# Minibinder edits against a phosphomevalonate kinase-like protein

The target is a phosphomevalonate kinase-like protein from Symsagittifera roscoffensis.

Target sequence: MPKLIIILSGKRKSGKSFLTEALTDYFGGDNCCVLTLAAPLKKQYAETHGLDYNRLLDTSGYKELYRIDMIKFGEHKRAMEPSCFCTMAIDQIEEKFRKDESKIWIVSDARNKYDIDYFIANYGKERVKLVRVVASDSVRDTRGFVFTRGVDDNNSECELDDFETWDLVFWNNNSSEFENIMTQLRDLIYS

Starting binder: SEREEARRAAAEDWREVAERLQEYYEKQFKGLGPKEAKRASEAMQRFMKRVMRHAAGEDEEDDDI

A model of the two together, with the target as the first chain:
Amino acid sequence: MPKLIIILSGKRKSGKSFLTEALTDYFGGDNCCVLTLAAPLKKQYAETHGLDYNRLLDTSGYKELYRIDMIKFGEHKRAMEPSCFCTMAIDQIEEKFRKDESKIWIVSDARNKYDIDYFIANYGKERVKLVRVVASDSVRDTRGFVFTRGVDDNNSECELDDFETWDLVFWNNNSSEFENIMTQLRDLIYS
Amino acid sequence: SEREEARRAAAEDWREVAERLQEYYEKQFKGLGPKEAKRASEAMQRFMKRVMRHAAGEDEEDDDI
């Protein structure tokens, strides 16, 4: 069991990758690991369709060809077994992070209430910190957000819109607000 | 004041800003041995550099899916 599980959730271009990387820098790569729930989805999708898994992980145009179909694939798998991507992500982390109670886990991309409930049920609420990452529409636009039908209106992208029990809401508006970002990171880390 | 803070930030080398913030955070790790304190300091420097780049709009945001 880890010491702490930080669960990040947020819309596309809200800044989840920034926050994941900043926390990893702060804690140090020997003291924490990242669980990306989309990774086992992409692995299973690639295996099922004879595709290149590593190219689905990067920012290439290759991933864009399959994004909508991967979302549908994931929804189907979750309908059959809701825990599948959580358990696969945990099984994929290195043993030193899985078996050391001093370690921190960062779940970088929770989208479903079940993902949150899974970690709380299996590890206890006292180990889980729920963080919603939010950025204004104008900031997301400057980061290249373009609303895409079949992606941004999909139930999995919207399921947590009504979720109200976040431990912290992280406002990720990075232009002109360095000290605000630092204050919120301090609060996240030391809360 | 906001004008004084803006002038201070604009005039300062990013390294000097990082050093002052690093000193603040090192006080949070009282009792660390020299080796542990050095690792914490280096981690803090990487963290501060990342935050500064993000605030300046100089990093890229990935989609997880």

Every structure and outcome below reflects how a computer model saw the interface, and none was measured in a lab.

Step 1. E61K/D63N gave a predicted loss against the starting design, which remained the incumbent. In the binder's acidic tail, Glu61 had lain against target Lys13, Gly15 and Arg143 and hydrogen-bonded to Ser17, while Asp63 formed salt bridges with target Arg12, Lys13 and Arg67. The variant could not be placed reliably. Reversing one negative charge and removing another probably suited this basic pocket poorly.

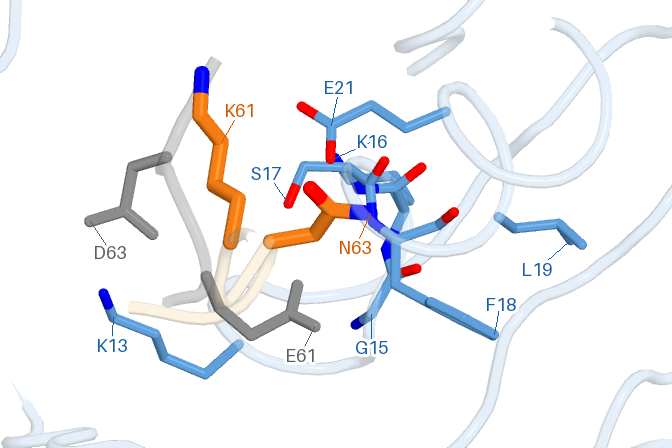
Close-up of E61K/D63N laid onto the earlier pose, with old side chains gray, new ones orange and target residues, including Lys13, Gly15, Lys16 and Ser17, blue. Each close-up shows one of several predicted models, with close polar atoms joined by dashes; the text goes by what most predictions agree on, which may be fewer bonds.

Step 2. With Q28Y/G57A the modelled interaction got weaker. Binder Gln28, in helix 1, had only grazed target Tyr190, and binder Gly57, just past helix 2, had no consistent contact. The variant's position was uncertain, and the old contacts do not explain why.

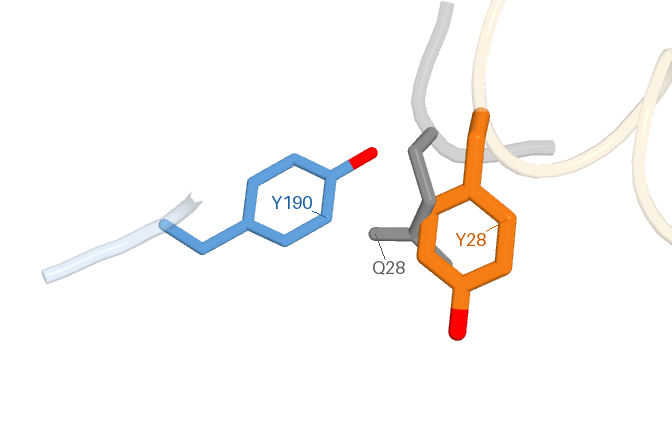
Q28Y laid onto the earlier pose, beside target Tyr190.

Step 3. L21F/V51A produced a predicted loss. Binder Leu21 in helix 1 had no regular partner, but Val51 in helix 2 had rested on target Phe18, Phe178 and Met182. No dependable pose emerged. Alanine may have left that hydrophobic patch underfilled, though the larger ring at position 21 could also have contributed.

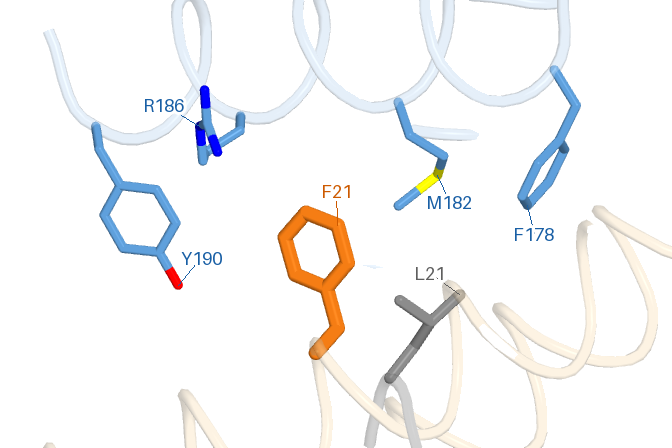
L21F laid onto the earlier pose, with target Phe178, Met182, Arg186 and Tyr190.

Step 4. H54Y/E61D weakened the modelled interaction. Binder His54, late in helix 2, had touched target Phe18 and hydrogen-bonded to Asn172, and binder Glu61 had reached target Ser17 and Arg143. The variant did not dock convincingly. Aspartate keeps the charge but is one carbon shorter, and tyrosine needs more room than histidine, so either edit could have disturbed the fit.

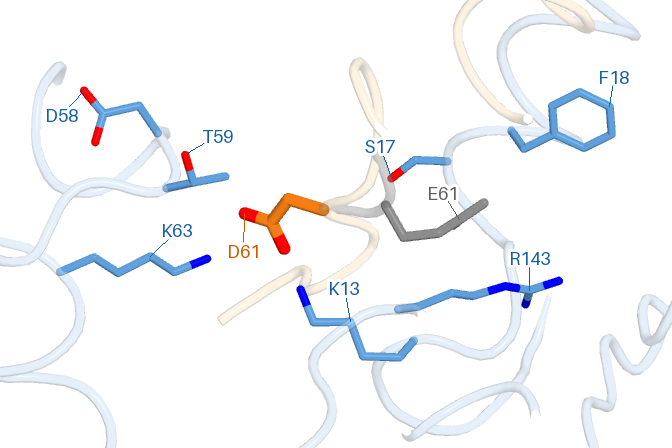
E61D near target Lys13, Ser17, Phe18 and Arg143.

Step 5. M48V/D63L was a predicted loss. Binder Met48 in helix 2 had covered target Phe178 and Met182, and binder Asp63 had paired with target Arg12, Lys13 and Arg67. The model found no clear placement for the variant. Leucine cannot form those salt bridges, and valine has less reach than methionine and is less suited to a helix.

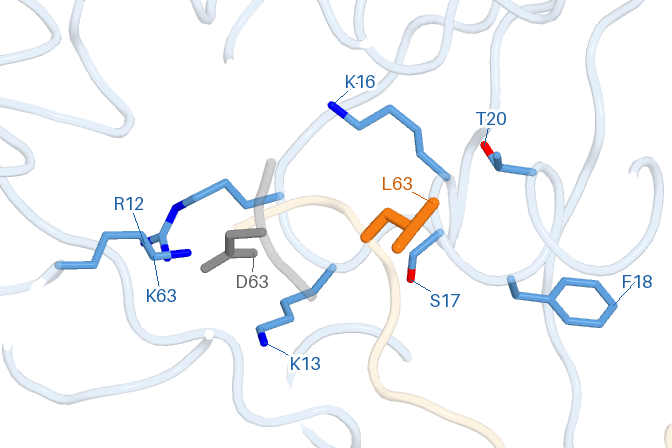
D63L laid onto the earlier pose, near target Arg12, Lys13, Lys16 and Lys63.

Step 6. Y25R/D62N brought a large predicted gain and became the incumbent. Binder Tyr25 in helix 1 had made no lasting contact, whereas Arg25 lay along target Tyr26 and Phe27 and hydrogen-bonded to the Tyr26 backbone. In the binder's tail, Asp62 had made a backbone hydrogen bond with target Ser17. Asn62 bonded to the backbone of target Leu57 instead and stayed against Thr59. Binder Trp14, Val17 and Leu21 also gained contacts, with target Met182, Arg186 and Ile189 respectively. Arginine's long, hydrogen-donating side chain may have helped anchor helix 1, but the two edits cannot be credited separately.

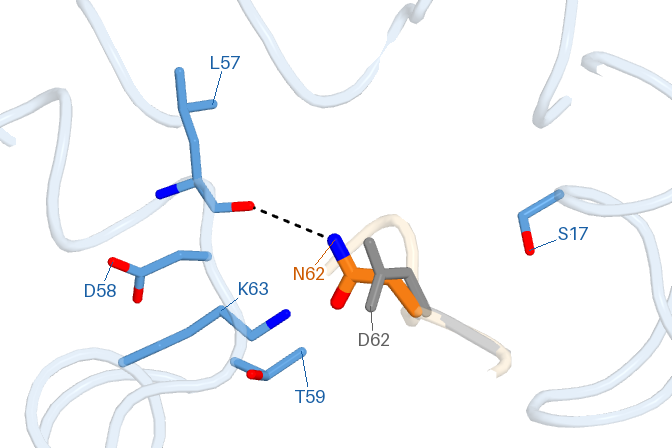
D62N with target Ser17, Leu57, Thr59 and Lys63.

Step 7. After V51F/E60L the modelled interaction was much weaker. Binder Val51 had nestled among target Phe18, Phe178, Ile181, Met182 and Leu185, while binder Glu60 only brushed target Ser17. The variant lacked a trustworthy pose. Phenylalanine may have overfilled the patch that alanine perhaps underfilled in step 3, although both came with a second edit.

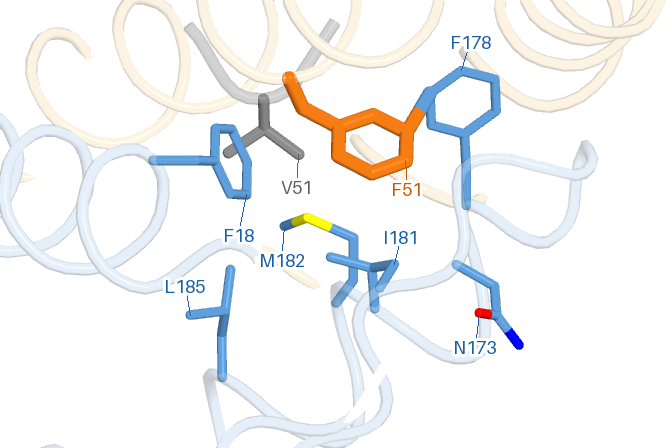
V51F among target Phe18, Phe178, Ile181, Met182 and Leu185.

Step 8. A56S/E61R caused a large predicted loss. Binder Ala56, at the end of helix 2, had scarcely met target Ser175. Binder Glu61 had been firmly engaged, with hydrogen bonds to target Lys13, Lys16 and Ser17, and the variant could not be positioned with confidence. Backbone amides like those of target Lys16 and Ser17 suit a carboxylate, and arginine, like lysine in step 1, probably could not substitute.

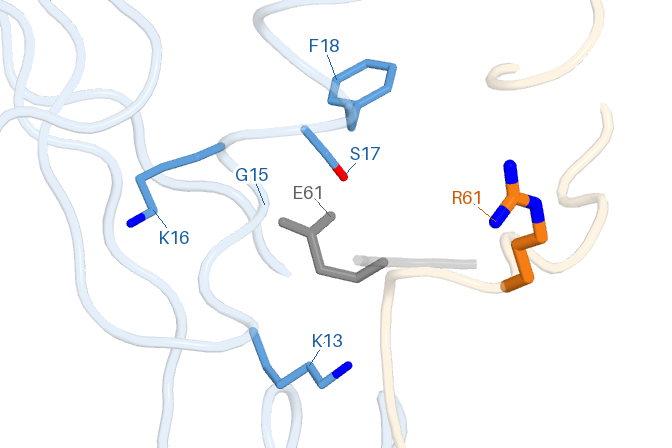
E61R laid onto the earlier pose, beside target Lys13, Gly15, Lys16 and Ser17.

Step 9. D59F/I65L left the modelled interaction about the same, and the incumbent was kept. Binder Asp59 had skimmed target Phe18, whereas Phe59 leaned on target Lys13, Gly15 and Arg143. At the binder's C-terminus, Ile65 had touched target Leu41, Lys42 and Ile71. Leu65 touched Ala38, Leu41 and Arg111 and kept the backbone hydrogen bond to target Arg67. Binder Asp63 lost its packing against target Lys13, so the new contacts may simply have offset the lost ones.

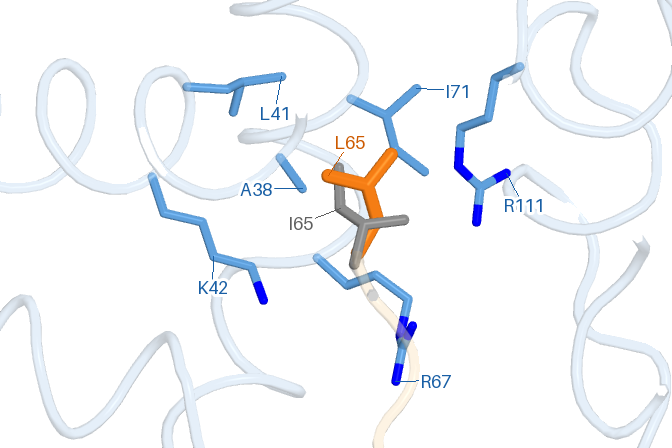
I65L with target Ala38, Leu41, Arg67, Ile71 and Arg111.

Step 10. F29W/A55Q weakened the modelled interaction sharply. Binder Phe29 in helix 1 had sat against target Phe27, Asn31 and Ile104. Binder Ala55 in helix 2 had lain on target Phe178, close enough to Ser175 for a hydrogen bond between the backbones. The variant found no reliable placement, possibly because both edits added bulk where the fit was already close.

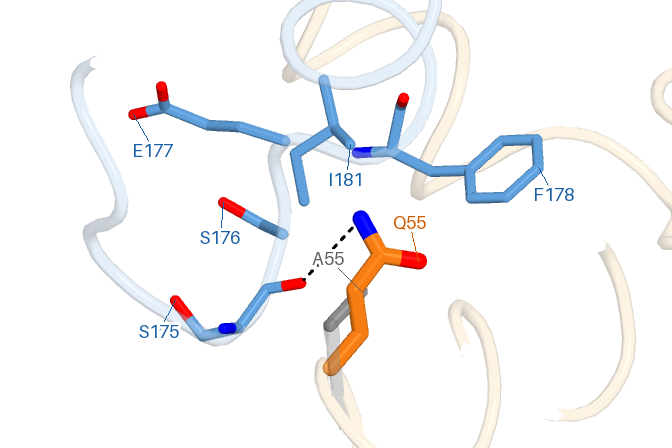
A55Q near target Ser175, Phe178 and Ile181.

Step 11. L21I/H54Y resulted in a large predicted loss. Binder Leu21 by now contacted target Tyr26, Arg186, Ile189 and Tyr190, and binder His54 still met target Phe18 and Asn172. The variant's pose was unresolved. Isoleucine branches next to the backbone, which could have altered the packing of helix 1, but this step could not separate that from the effect of the tyrosine.

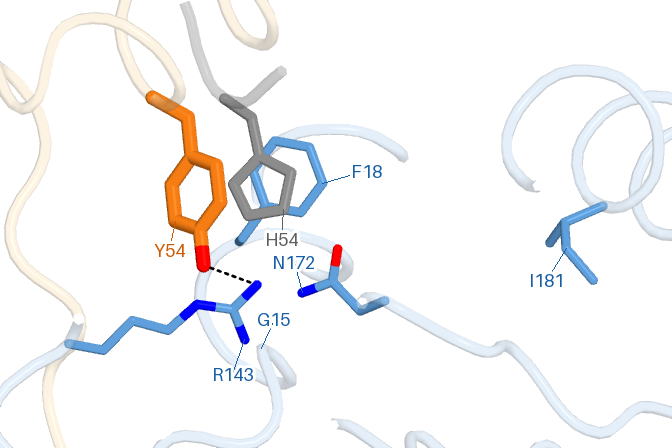
H54Y near target Phe18, Arg143 and Asn172.

Step 12. V17Y/I65Q made no clear predicted difference, so the incumbent stayed. The binder nevertheless adopted a different pose. In helix 1, its Val17 had touched target Arg186, whereas Tyr17 lay against target Ser175 and Glu179. Binder Gln65 gave up isoleucine's contacts with target Leu41, Lys42, Arg67 and Ile71, meeting Ala38 and Arg111 and hydrogen-bonding to Arg78 instead. The terminal residue apparently did not have to be hydrophobic, at least in this pose.

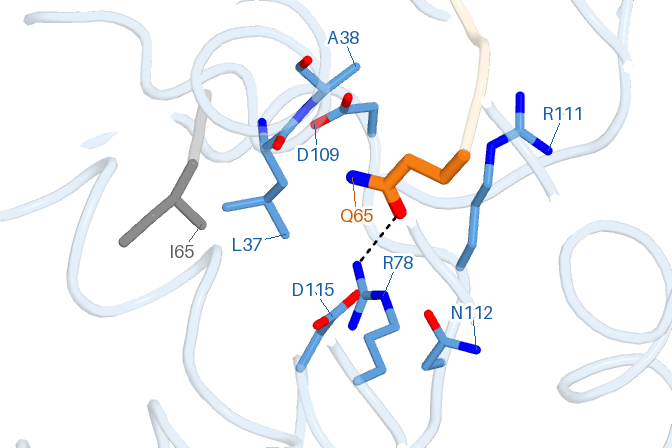
I65Q with the old binder laid onto the new pose, near target Ala38, Arg78 and Arg111.

Step 13. R25E/M44T led to a predicted loss. Binder Arg25 had engaged target Tyr26 and Phe27, but Glu25 merely grazed target Arg186. Binder Met44 in helix 2 had rested on target Tyr26, which the shorter Thr44 hardly reached. The pose shifted, and binder Leu21 also left target Tyr26. A new salt bridge from binder Arg20 to target Glu179 seemingly did not make up for the contacts lost around that ring.

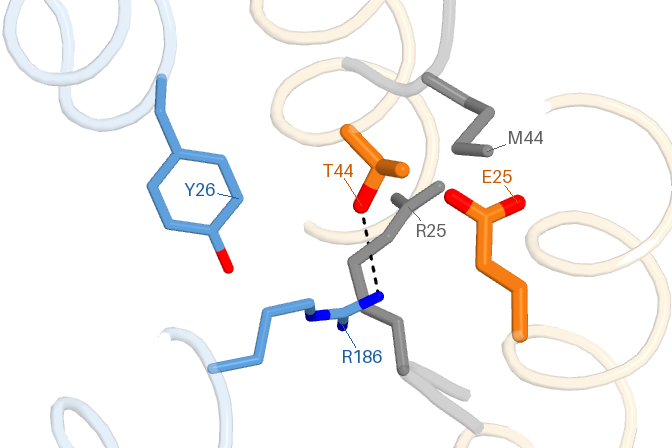
R25E/M44T with the old binder laid onto the new pose, beside target Tyr26 and Arg186.

Step 14. H54Y/E61D, the pair from step 4 applied to the newer incumbent, made the modelled interaction far weaker. Binder His54 had contacted target Phe18 and Asn172, and binder Glu61 had hydrogen-bonded to target Lys13, Lys16 and Ser17. Again no convincing pose formed. Aspartate may have been too short to sustain that network, though the tyrosine accompanied it both times.

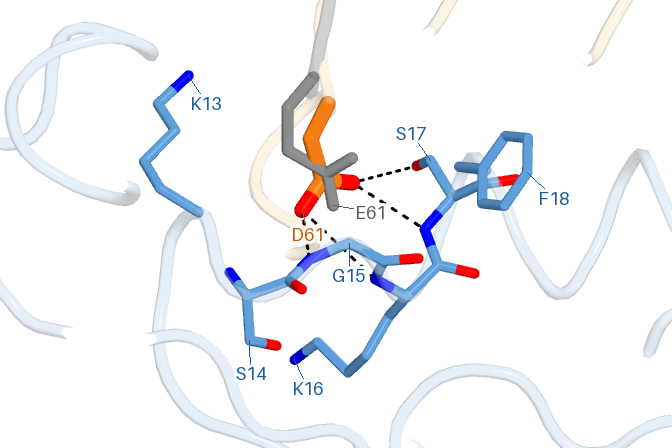
E61D beside target Lys13, Gly15, Lys16 and Ser17.

Step 15. Q28D/H54Y gave a large predicted gain and became the incumbent. Binder Gln28 had hydrogen-bonded to target Lys3, whereas Asp28 formed a salt bridge with target Arg186 and lay against Tyr190. Binder Tyr54 kept histidine's contacts with target Phe18 and Asn172, and its longer side chain added packing and a hydrogen bond with target Arg143. The pose shifted, moving binder Trp14 from target Met182 to Phe18, Asn174 and Ser175. Tyrosine was therefore compatible with this site. The earlier losses involving it may have come from E61D and L21I, or it may have needed Asp28 alongside it.

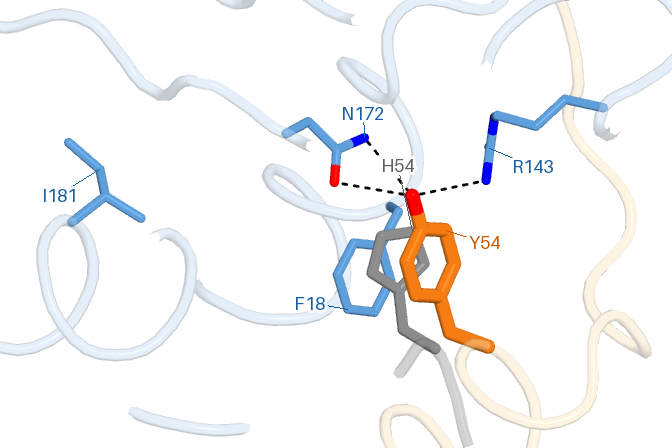
H54Y with target Phe18, Arg143, Asn172 and Ile181.

Step 16. L21I/D59Y ended in a large predicted loss. Binder Leu21 had fitted against target Tyr26, Phe178, Glu179 and Met182, and binder Asp59 now had a salt bridge with target Arg143, which tyrosine cannot make. The variant could not be placed with any certainty. This second loss involving L21I suggested that leucine's shape mattered, although an aromatic residue at 59 may also have been less tolerable than in step 9.

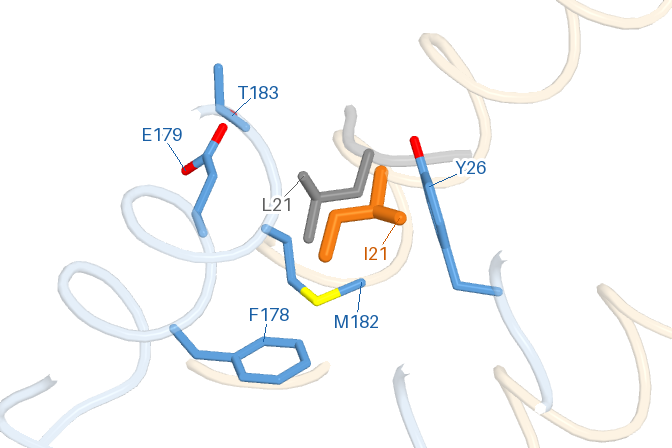
L21I among target Tyr26, Phe178, Glu179 and Met182.

The best design overall was the incumbent from step 15, carrying Y25R/Q28D/H54Y/D62N. Its interface was modelled with confidence, and it showed a large predicted gain over the start.

Final binder: SEREEARRAAAEDWREVAERLQEYREKDFKGLGPKEAKRASEAMQRFMKRVMRYAAGEDEENDDI

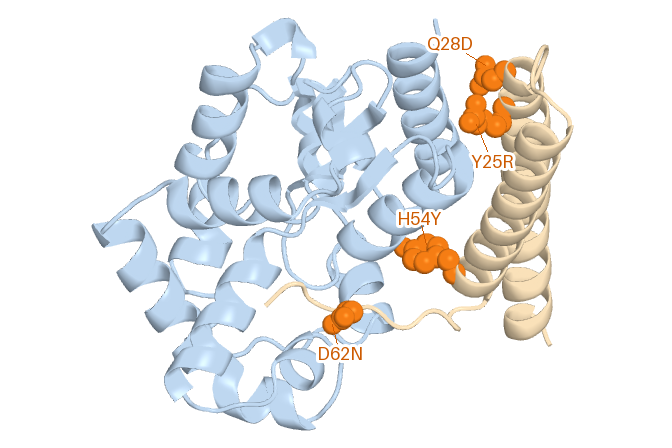
The whole final complex, with the target pale blue, the binder pale orange and the side chains that differ from the start as orange spheres.

The predictions favored a binder that covers the target's hydrophobic face with two helices and lays an acidic tail in its basic pocket. Since edits came in pairs, each single-position preference is an inference. On the face formed by target Phe18, Tyr26, Phe178 and Met182, they favored nonpolar side chains of matching size: binder Trp14, Leu21, Met44, Phe47 and Val51. Polar and charged residues ringed this core. Binder Arg25 bonded to the backbone of target Tyr26 and Phe27, binder Asp28 paired with target Arg186, and binder Tyr54 linked target Arg143 and Asn172. Binder Arg46 and Arg50, never edited, formed salt bridges with target Asp25, and Arg50 also with Glu21.

In the tail, the predictions favored a full-length glutamate at binder position 61, beside target Lys13, Ser17 and Arg143, and aspartate at 63, facing target Arg12, Lys13 and Arg67. The unedited binder Asp64 paired with target Lys16 and Arg111. Neutral asparagine suited position 62, and position 65 tolerated both leucine and glutamine. The predictions disfavored variants that reversed or shortened the acid at 61, removed the one at 63, resized Val51, enlarged Phe29 and Ala55 together, replaced Leu21, or stripped contacts from target Tyr26.